# A nanobody against an Amycolatopsis three-helix bundle

The surface this nanobody covers is mostly helical, a greasy patch bordered by charged side chains. It belongs to a three-helix bundle dimerization domain-containing protein from an unclassified Amycolatopsis.

Target sequence: MTQQIGMDELTAREEDFGFDALVARLVEEYGEGRRRDIERVVTAERERLSGAEVRSFLPVLAERAARDHLEMTSA

Starting nanobody: QVQLQESGGGLVQAGGSLRVSCAASGRTSSIIDVAWFRQAPGKEREFLAAMLGDRYTLYGDSVRGRFTISRDYAKNSVDLQLDGLRPEDTAVYYCAASTEKVYGLSESEFSYWGQGTQVTVSS

Computed backbone of the complex, before any changes:
Amino acid sequence: MTQQIGMDELTAREEDFGFDALVARLVEEYGEGRRRDIERVVTAERERLSGAEVRSFLPVLAERAARDHLEMTSA
Amino acid sequence: QVQLQESGGGLVQAGGSLRVSCAASGRTSSIIDVAWFRQAPGKEREFLAAMLGDRYTLYGDSVRGRFTISRDYAKNSVDLQLDGLRPEDTAVYYCAASTEKVYGLSESEFSYWGQGTQVTVSS
């Protein structure tokens, strides 16, 4: 009975890992000095995408938006 | 200014495969993002796969692992390989394109659409 709830929680944990990995990759690429900005933009994108039907590739969409933001603010 | 045309649909038995292709004409150099959707009768269009620029490839949750989006440089097309087809995959398959970067995968993100190609999967 409770196994169905556990599978939903595992899916949510996989999504969390995807966004955490995205933040880590962006910090590595843009530098620790951009960490707060990276965390802010990724969090904002995650909220913007919270109602999306397509879940498994949301970090990829967030990555595109975050990279465009970071490139604009560094120029 | 951009026209899209799908091809490659047809009738196939469950477990079978098809390859659908999206050919573009007109100002094709302005295309940035390309996606495939499908629409079954009485349902809303469902996102299947996208190539966003030359960097990102994405898949819808229900088709991940079964469908593969790719470019066919010889035909200058964006193709969707449909493997492990099931009766519930029966739909009209649409190619869509945007001349601006998309940051979401809803149908409203894409301005250009083909007429669609029918895929019918029999049990």

Residues are numbered sequentially along each chain, without an antibody numbering scheme. Every structure and binding outcome here is computed rather than measured.

The target's Phe57, Val60 and Leu61 form the patch, with Arg48, Arg64, Arg67 and Asp68 around it. The binder meets this surface mainly through its CDR2 and CDR3 loops. Each step makes substitutions in the parent sequence, the best design so far, and is compared with it.

## Step 1: Tyr103Ser

Which direction does affinity for the target move with Tyr103Ser?

Result: Downward, the model predicts. The binder's Tyr103, in CDR3, lies against the target's Arg64 and Ala65, hydrogen-bonds to Asp68 and reaches Arg48 through its backbone. Serine keeps a hydroxyl but probably cannot span that distance, and the variant has no reliable placement on the target.

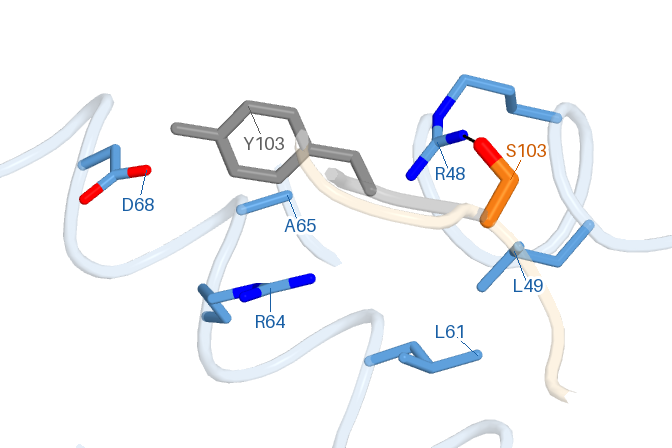
Tyr103Ser near Arg48, Arg64 and Asp68, with the old side chain gray, the new one orange and target residues blue. In every panel, a dashed line is a polar contact in that particular model; the discussion ignores those that don't recur across predictions.

## Step 2: Gly53Trp + Tyr56Arg + Leu58Trp

Would this CDR2 variant bind less well than the parent sequence?

Result: Yes, far less well in the prediction. The binder's Gly53 grazes the target's Arg64, Tyr56 rests on Val60, Glu63 and Arg64, and Leu58 covers the greasy patch. The model cannot place the variant with confidence. Bulky tryptophans or a positive charge beside Arg64 could each be responsible.

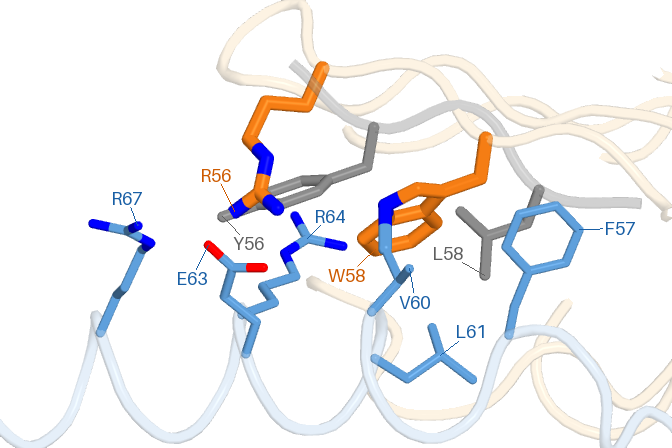
Leu58Trp and Tyr56Arg beside the target's Phe57, Val60 and Arg64.

## Step 3: Gly53Ala + Gly104Glu + Leu105Trp

Do these substitutions damage binding to the target?

Result: They do; predicted binding suffers badly. In CDR3, Leu105 sits against the target's Leu61, which Gly104 just brushes. Added charge and bulk may crowd that hydrophobic spot, and replacing glycines may strain the loops, but no dependable complex emerges to tell us.

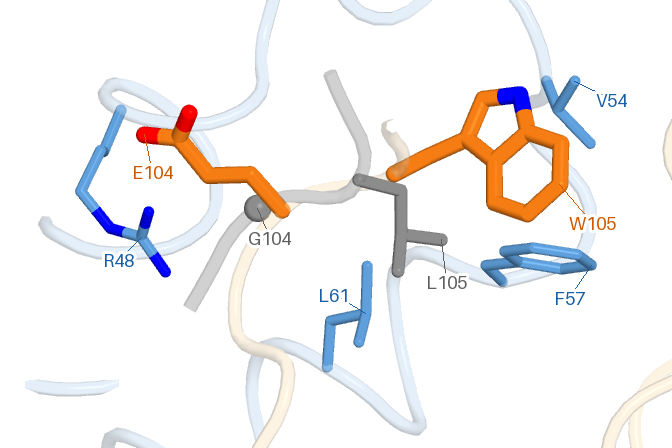
Leu105Trp and Gly104Glu near the target's Arg48, Phe57 and Leu61.

## Step 4: Asp33Pro + Gly53Asp + Arg55Lys

How would these substitutions change the binder's engagement with the target?

Result: They are predicted to weaken it. Proline removes the acid with which Asp33, in CDR1, forms a salt bridge to the target's Arg64. Lysine keeps the binder's position 55 positive beside the target's Arg67. The binding geometry becomes uncertain, and the lost bridge is only one possible cause.

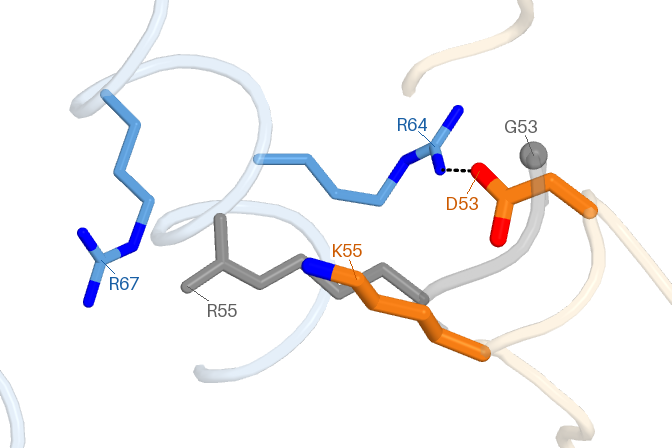
Gly53Asp and Arg55Lys beside the target's Arg64 and Arg67.

## Step 5: Tyr59Asn

Which way does affinity move with Tyr59Asn?

Result: Upward, by the model's estimate, so this variant becomes the parent sequence. The binder's Tyr59, in CDR2, leans on the target's Phe57, whereas the smaller, polar asparagine hardly reaches it. The contacts do not explain the gain, though it suggests the ring here is dispensable.

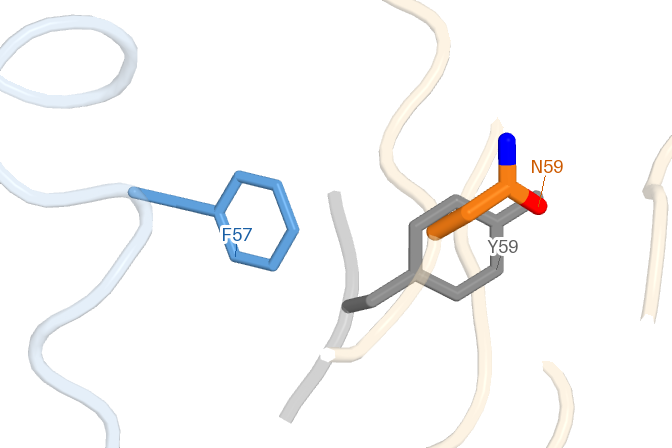
Tyr59Asn next to the target's Phe57.

## Step 6: Tyr56Leu

Would the Tyr56Leu variant bind less well than the new parent sequence?

Result: Yes, it is expected to bind far less well. The binder's Tyr56 spreads its ring across the target's Val60, Glu63 and Arg64. Leucine is shorter and not flat, so it may cover them poorly in this arrangement of the loops. No convincing complex is found.

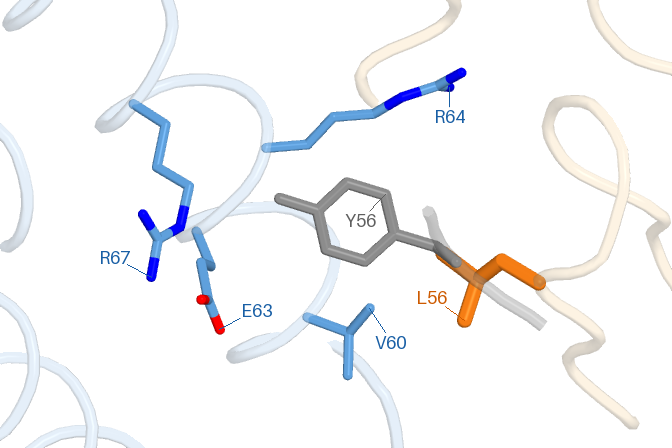
Tyr56Leu beside the target's Val60, Glu63 and Arg64.

## Step 7: Leu52Trp

Does Leu52Trp harm binding?

Result: It does; computed binding falls. The binder's Leu52, in CDR2, only skims the target's Leu61 and Arg64, so a larger residue might seem to offer more contact. With tryptophan, however, the binder's placement becomes doubtful, suggesting there is little spare room.

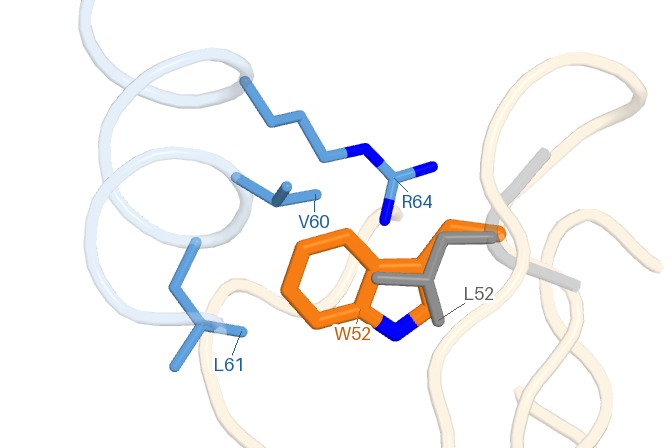
Leu52Trp near the target's Val60, Leu61 and Arg64.

## Step 8: Ile32Lys + Leu58Phe + Lys101Arg

What would these substitutions do to engagement with the target?

Result: They weaken it sharply in the model, leaving no trustworthy complex. The binder's Lys101, in CDR3, lies along the target's Arg64 and pairs with Asp68; arginine keeps the charge but changes its shape. Phenylalanine enlarges position 58 over Phe57 and Val60, while lysine at 32 brings positive charge near Arg64. Their effects cannot be separated.

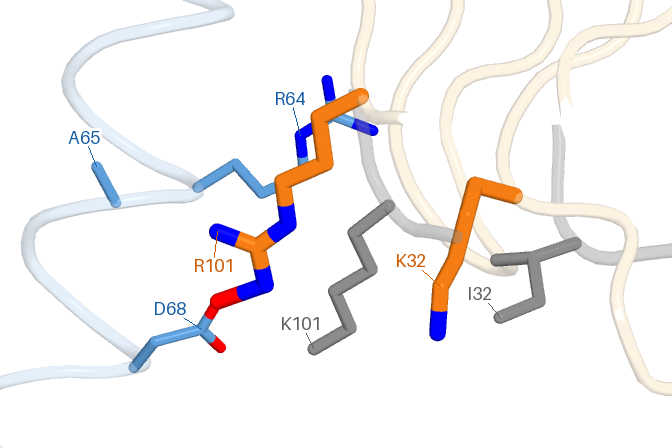
Lys101Arg and Ile32Lys near the target's Arg64 and Asp68.

## Step 9: Leu58Tyr

Where does affinity go with Leu58Tyr?

Result: Downward, as predicted. Like leucine, tyrosine contacts the target's Phe57 and Val60, and it also rests against Ser56 and hydrogen-bonds to it, backbone included. The binder's Tyr56 gains a hydrogen bond to the target's Arg67 too. These richer contacts leave the decline unexplained.

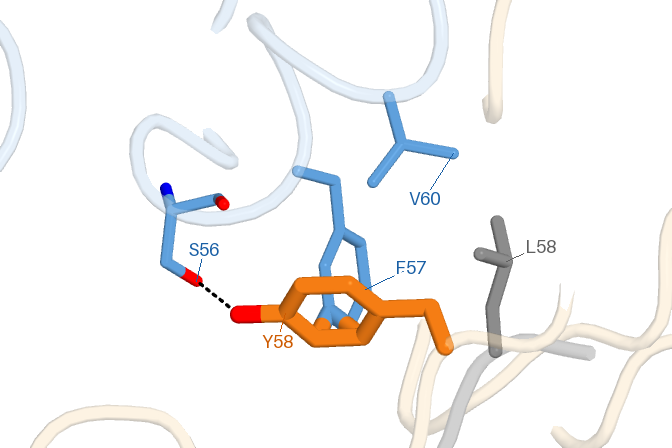
Leu58Tyr against the target's Ser56, Phe57 and Val60.

## Step 10: Gly53Arg + Tyr56Ala + Gly104His

Would this variant bind less well than the parent sequence?

Result: Yes, modelled binding is weaker. Ala56 loses the tyrosine's hold on the target, Arg53 only grazes Arg64, and His104 lies against Arg48 with a hydrogen bond. Elsewhere, the binder's Leu52 and Asp54 engage the target's Arg64, and its Arg55 moves from Arg67 to Val60. The new contacts may fail to repay the lost ring.

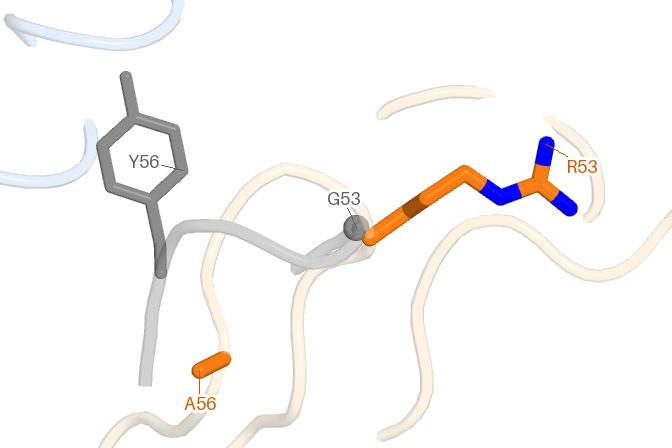
Tyr56Ala and Gly53Arg, with the old binder laid onto the new pose and no target residue close enough to draw.

## Step 11: Leu52Ile + Tyr56Ser + Gly104Phe

Is binding damaged by these substitutions?

Result: It is, and heavily, the model predicts. Serine offers little to cover the target's Val60, Glu63 and Arg64, while isoleucine and phenylalanine reshape positions that only brush Leu61. Shrinking Tyr56 is a plausible cause, but it is not isolated and the variant's placement is unresolved.

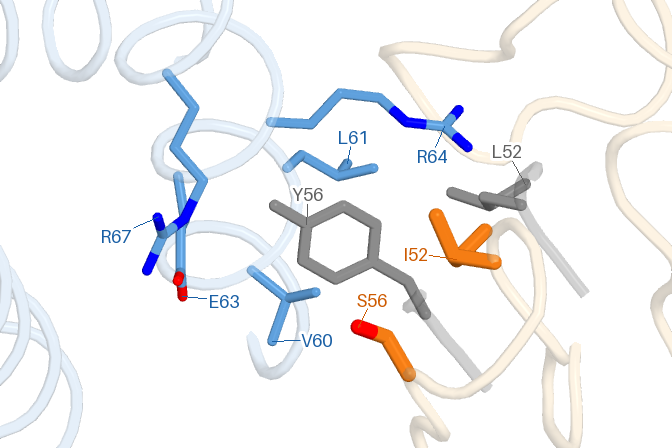
Tyr56Ser and Leu52Ile near the target's Val60, Leu61 and Arg64.

## Step 12: Val102Ile

How would Val102Ile change engagement?

Result: It lowers predicted engagement. The binder's Val102, in CDR3, hydrogen-bonds to the target's Arg64 through its backbone, and isoleucine does the same. The contacts give no account of why one extra carbon should cost anything.

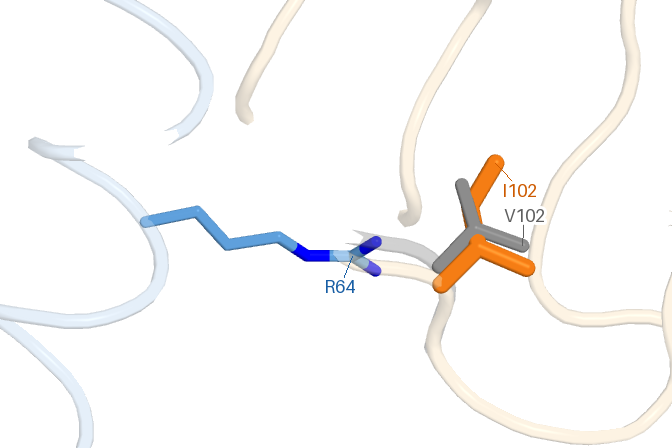
Val102Ile beside the target's Arg64.

## Step 13: Tyr103Asn

Which direction does affinity take with Tyr103Asn?

Result: Steeply downward in the prediction. As with serine, a short polar residue replaces the ring lying on the target's Arg64 and Ala65, and the model loses confidence in the complex. This parent sequence seems to depend on the tyrosine's reach toward Asp68 or its packing.

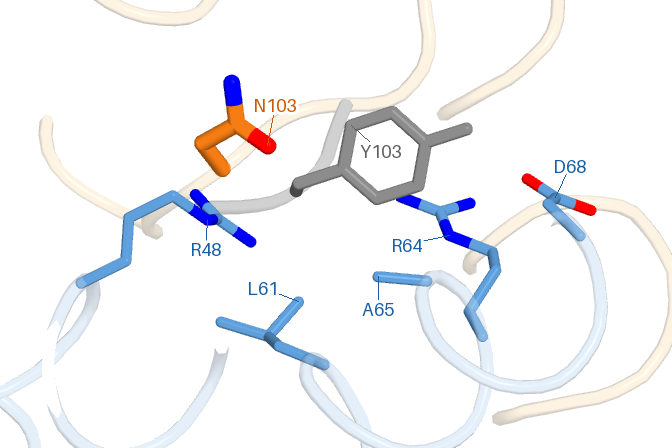
Tyr103Asn near the target's Arg48, Arg64 and Asp68.

## Step 14: Tyr56Leu + Leu58Tyr + Tyr103Asn

Would the substitutions of steps 6, 9 and 13 together bind less well than the parent sequence?

Result: No, they are predicted to bind better, and all are carried forward. Leu56 takes over the target's Val60, Glu63 and Arg64. Tyr58 covers Ser56, Phe57 and Val60 and hydrogen-bonds to Ser56. Asn103 leaves Arg64, Ala65 and Asp68, hydrogen-bonding to Arg48 and resting on Leu49.

The binder's Leu52 now settles against the target's Phe57, Val60 and Arg64. Meanwhile its Arg55 releases Arg67, and its framework residues Phe47 and Asp61 give up contacts with Phe57 and Ser56, respectively. Each substitution loses alone, so the gain probably comes from a shifted seating that they support together.

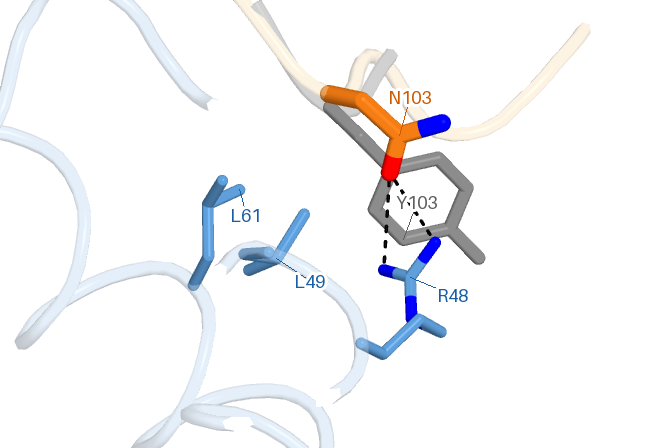
Tyr103Asn near the target's Arg48, Leu49 and Leu61, with the old binder laid onto the new pose.

## Step 15: Tyr58Phe

Does Tyr58Phe impair binding?

Result: It doesn't; predicted binding is about the same, and the parent sequence keeps tyrosine. Phenylalanine gives up the hydrogen bond to the target's Ser56 but still covers Ser56, Phe57 and Val60. In this seating, the ring appears to matter more than its hydroxyl.

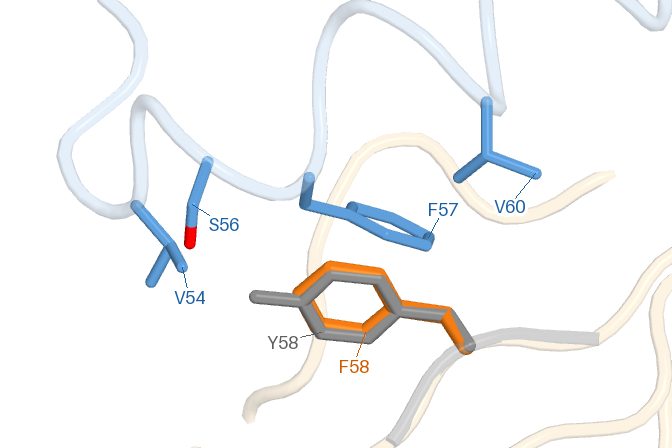
Tyr58Phe against the target's Ser56, Phe57 and Val60.

## Step 16: Asp33Glu + Arg55Trp + Asn103Asp

How would engagement respond to these substitutions?

Result: It weakens greatly, by computation. Glu33 keeps the salt bridge to the target's Arg64, and Trp55 gains contact with Arg67. Asp103 stays on Leu49 and forms salt bridges with Arg48 and Arg64, but sits near the target's like-charged Glu45. The binder's Val102 also loses contact with Phe57. Repulsion and lost packing may outweigh the new bridges, though no substitution is isolated.

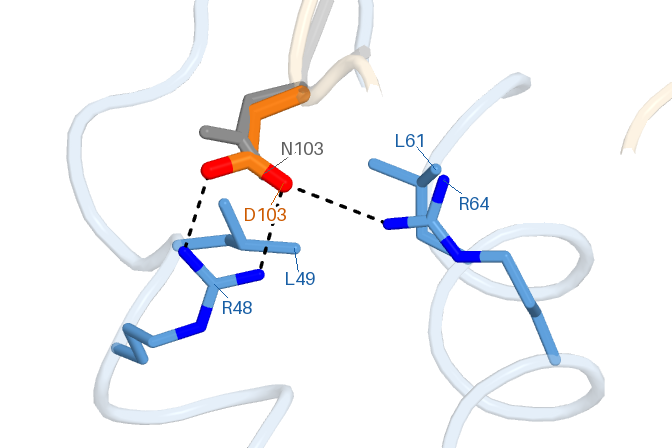
Asn103Asp among the target's Arg48, Leu49 and Arg64.

## Step 17: Leu52Val

In which direction does Leu52Val move affinity?

Result: Upward in the model, and valine joins the parent sequence. It touches the same target residues as leucine: Phe57, Val60 and Arg64. The contacts alone do not explain the gain, but a compact side chain may fit more comfortably, consistent with tryptophan's earlier loss.

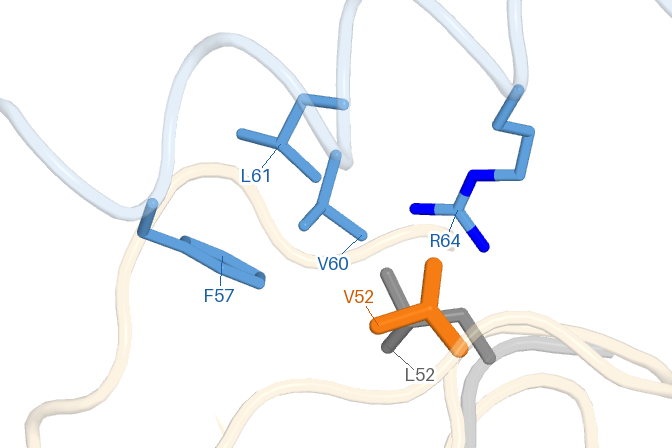
Leu52Val against the target's Phe57, Val60 and Arg64.

## Step 18: Tyr58His

Would the Tyr58His variant bind less well?

Result: Yes, the model expects so. Histidine still meets the target's Ser56 and Phe57 but loses Val60 and the hydrogen bond to Ser56. Since phenylalanine manages without that bond, the likelier cost is a smaller, more polar ring covering less of the patch.

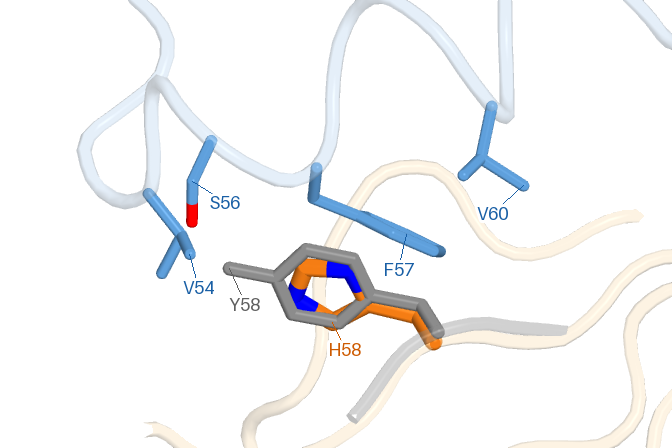
Tyr58His near the target's Ser56, Phe57 and Val60.

## Step 19: Gly53Ser

Does Gly53Ser hurt binding?

Result: It doesn't; computed binding holds roughly steady, and glycine stays. Serine hydrogen-bonds to the target's Arg64, which glycine only grazes. The binder's Arg55 also gains a salt bridge to Glu71, and its Leu56 gains contact with Val60. Such polar bonds may merely replace bonds to water.

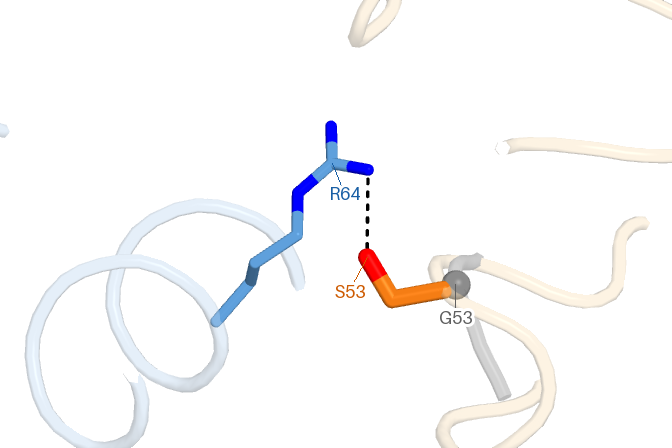
Gly53Ser beside the target's Arg64.

## The best design

The best design comes from step 17 and carries Leu52Val + Tyr56Leu + Leu58Tyr + Tyr59Asn + Tyr103Asn. It is predicted to bind far better than the starting nanobody, with a confidently modelled interface.

Final sequence: QVQLQESGGGLVQAGGSLRVSCAASGRTSSIIDVAWFRQAPGKEREFLAAMVGDRLTYNGDSVRGRFTISRDYAKNSVDLQLDGLRPEDTAVYYCAASTEKVNGLSESEFSYWGQGTQVTVSS

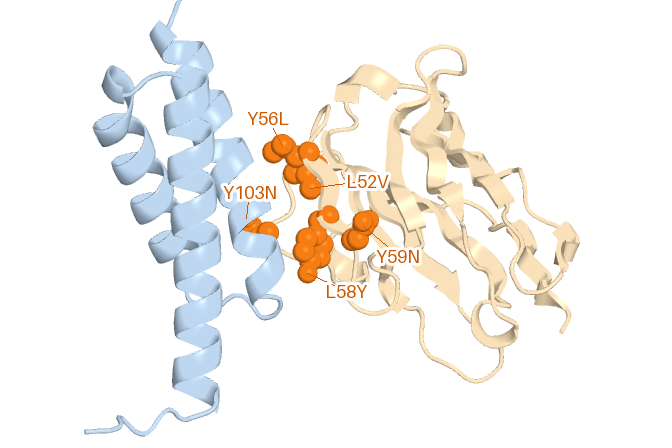
The final complex, with the target pale blue, the binder pale orange and side chains that differ from the start as orange spheres.

## What this target wants

The predictions favor hydrophobic cover for the target's Phe57, supplied by the binder's Val52, Tyr58, Val102 and Leu105. Position 52 does best with compact valine, and position 58, in the final seating, with tyrosine or phenylalanine reaching Val60. Asparagine is preferred to tyrosine at 59.

The target's Arg64 is the other hub. The favored design gives it an acid at binder position 33, the backbone of Val102, and packing from Val52, Leu56 and Lys101, whose positive charge pairs with Asp68. Neutral, polar Asn103 serves the target's Arg48 and Leu49.

The predictions argue against tryptophan at 52, histidine at 58 and isoleucine at 102, and against assuming that extra hydrogen bonds or salt bridges bring a gain. They favor Leu56, Tyr58 and Asn103 as a set, since each introduced alone lowers predicted binding.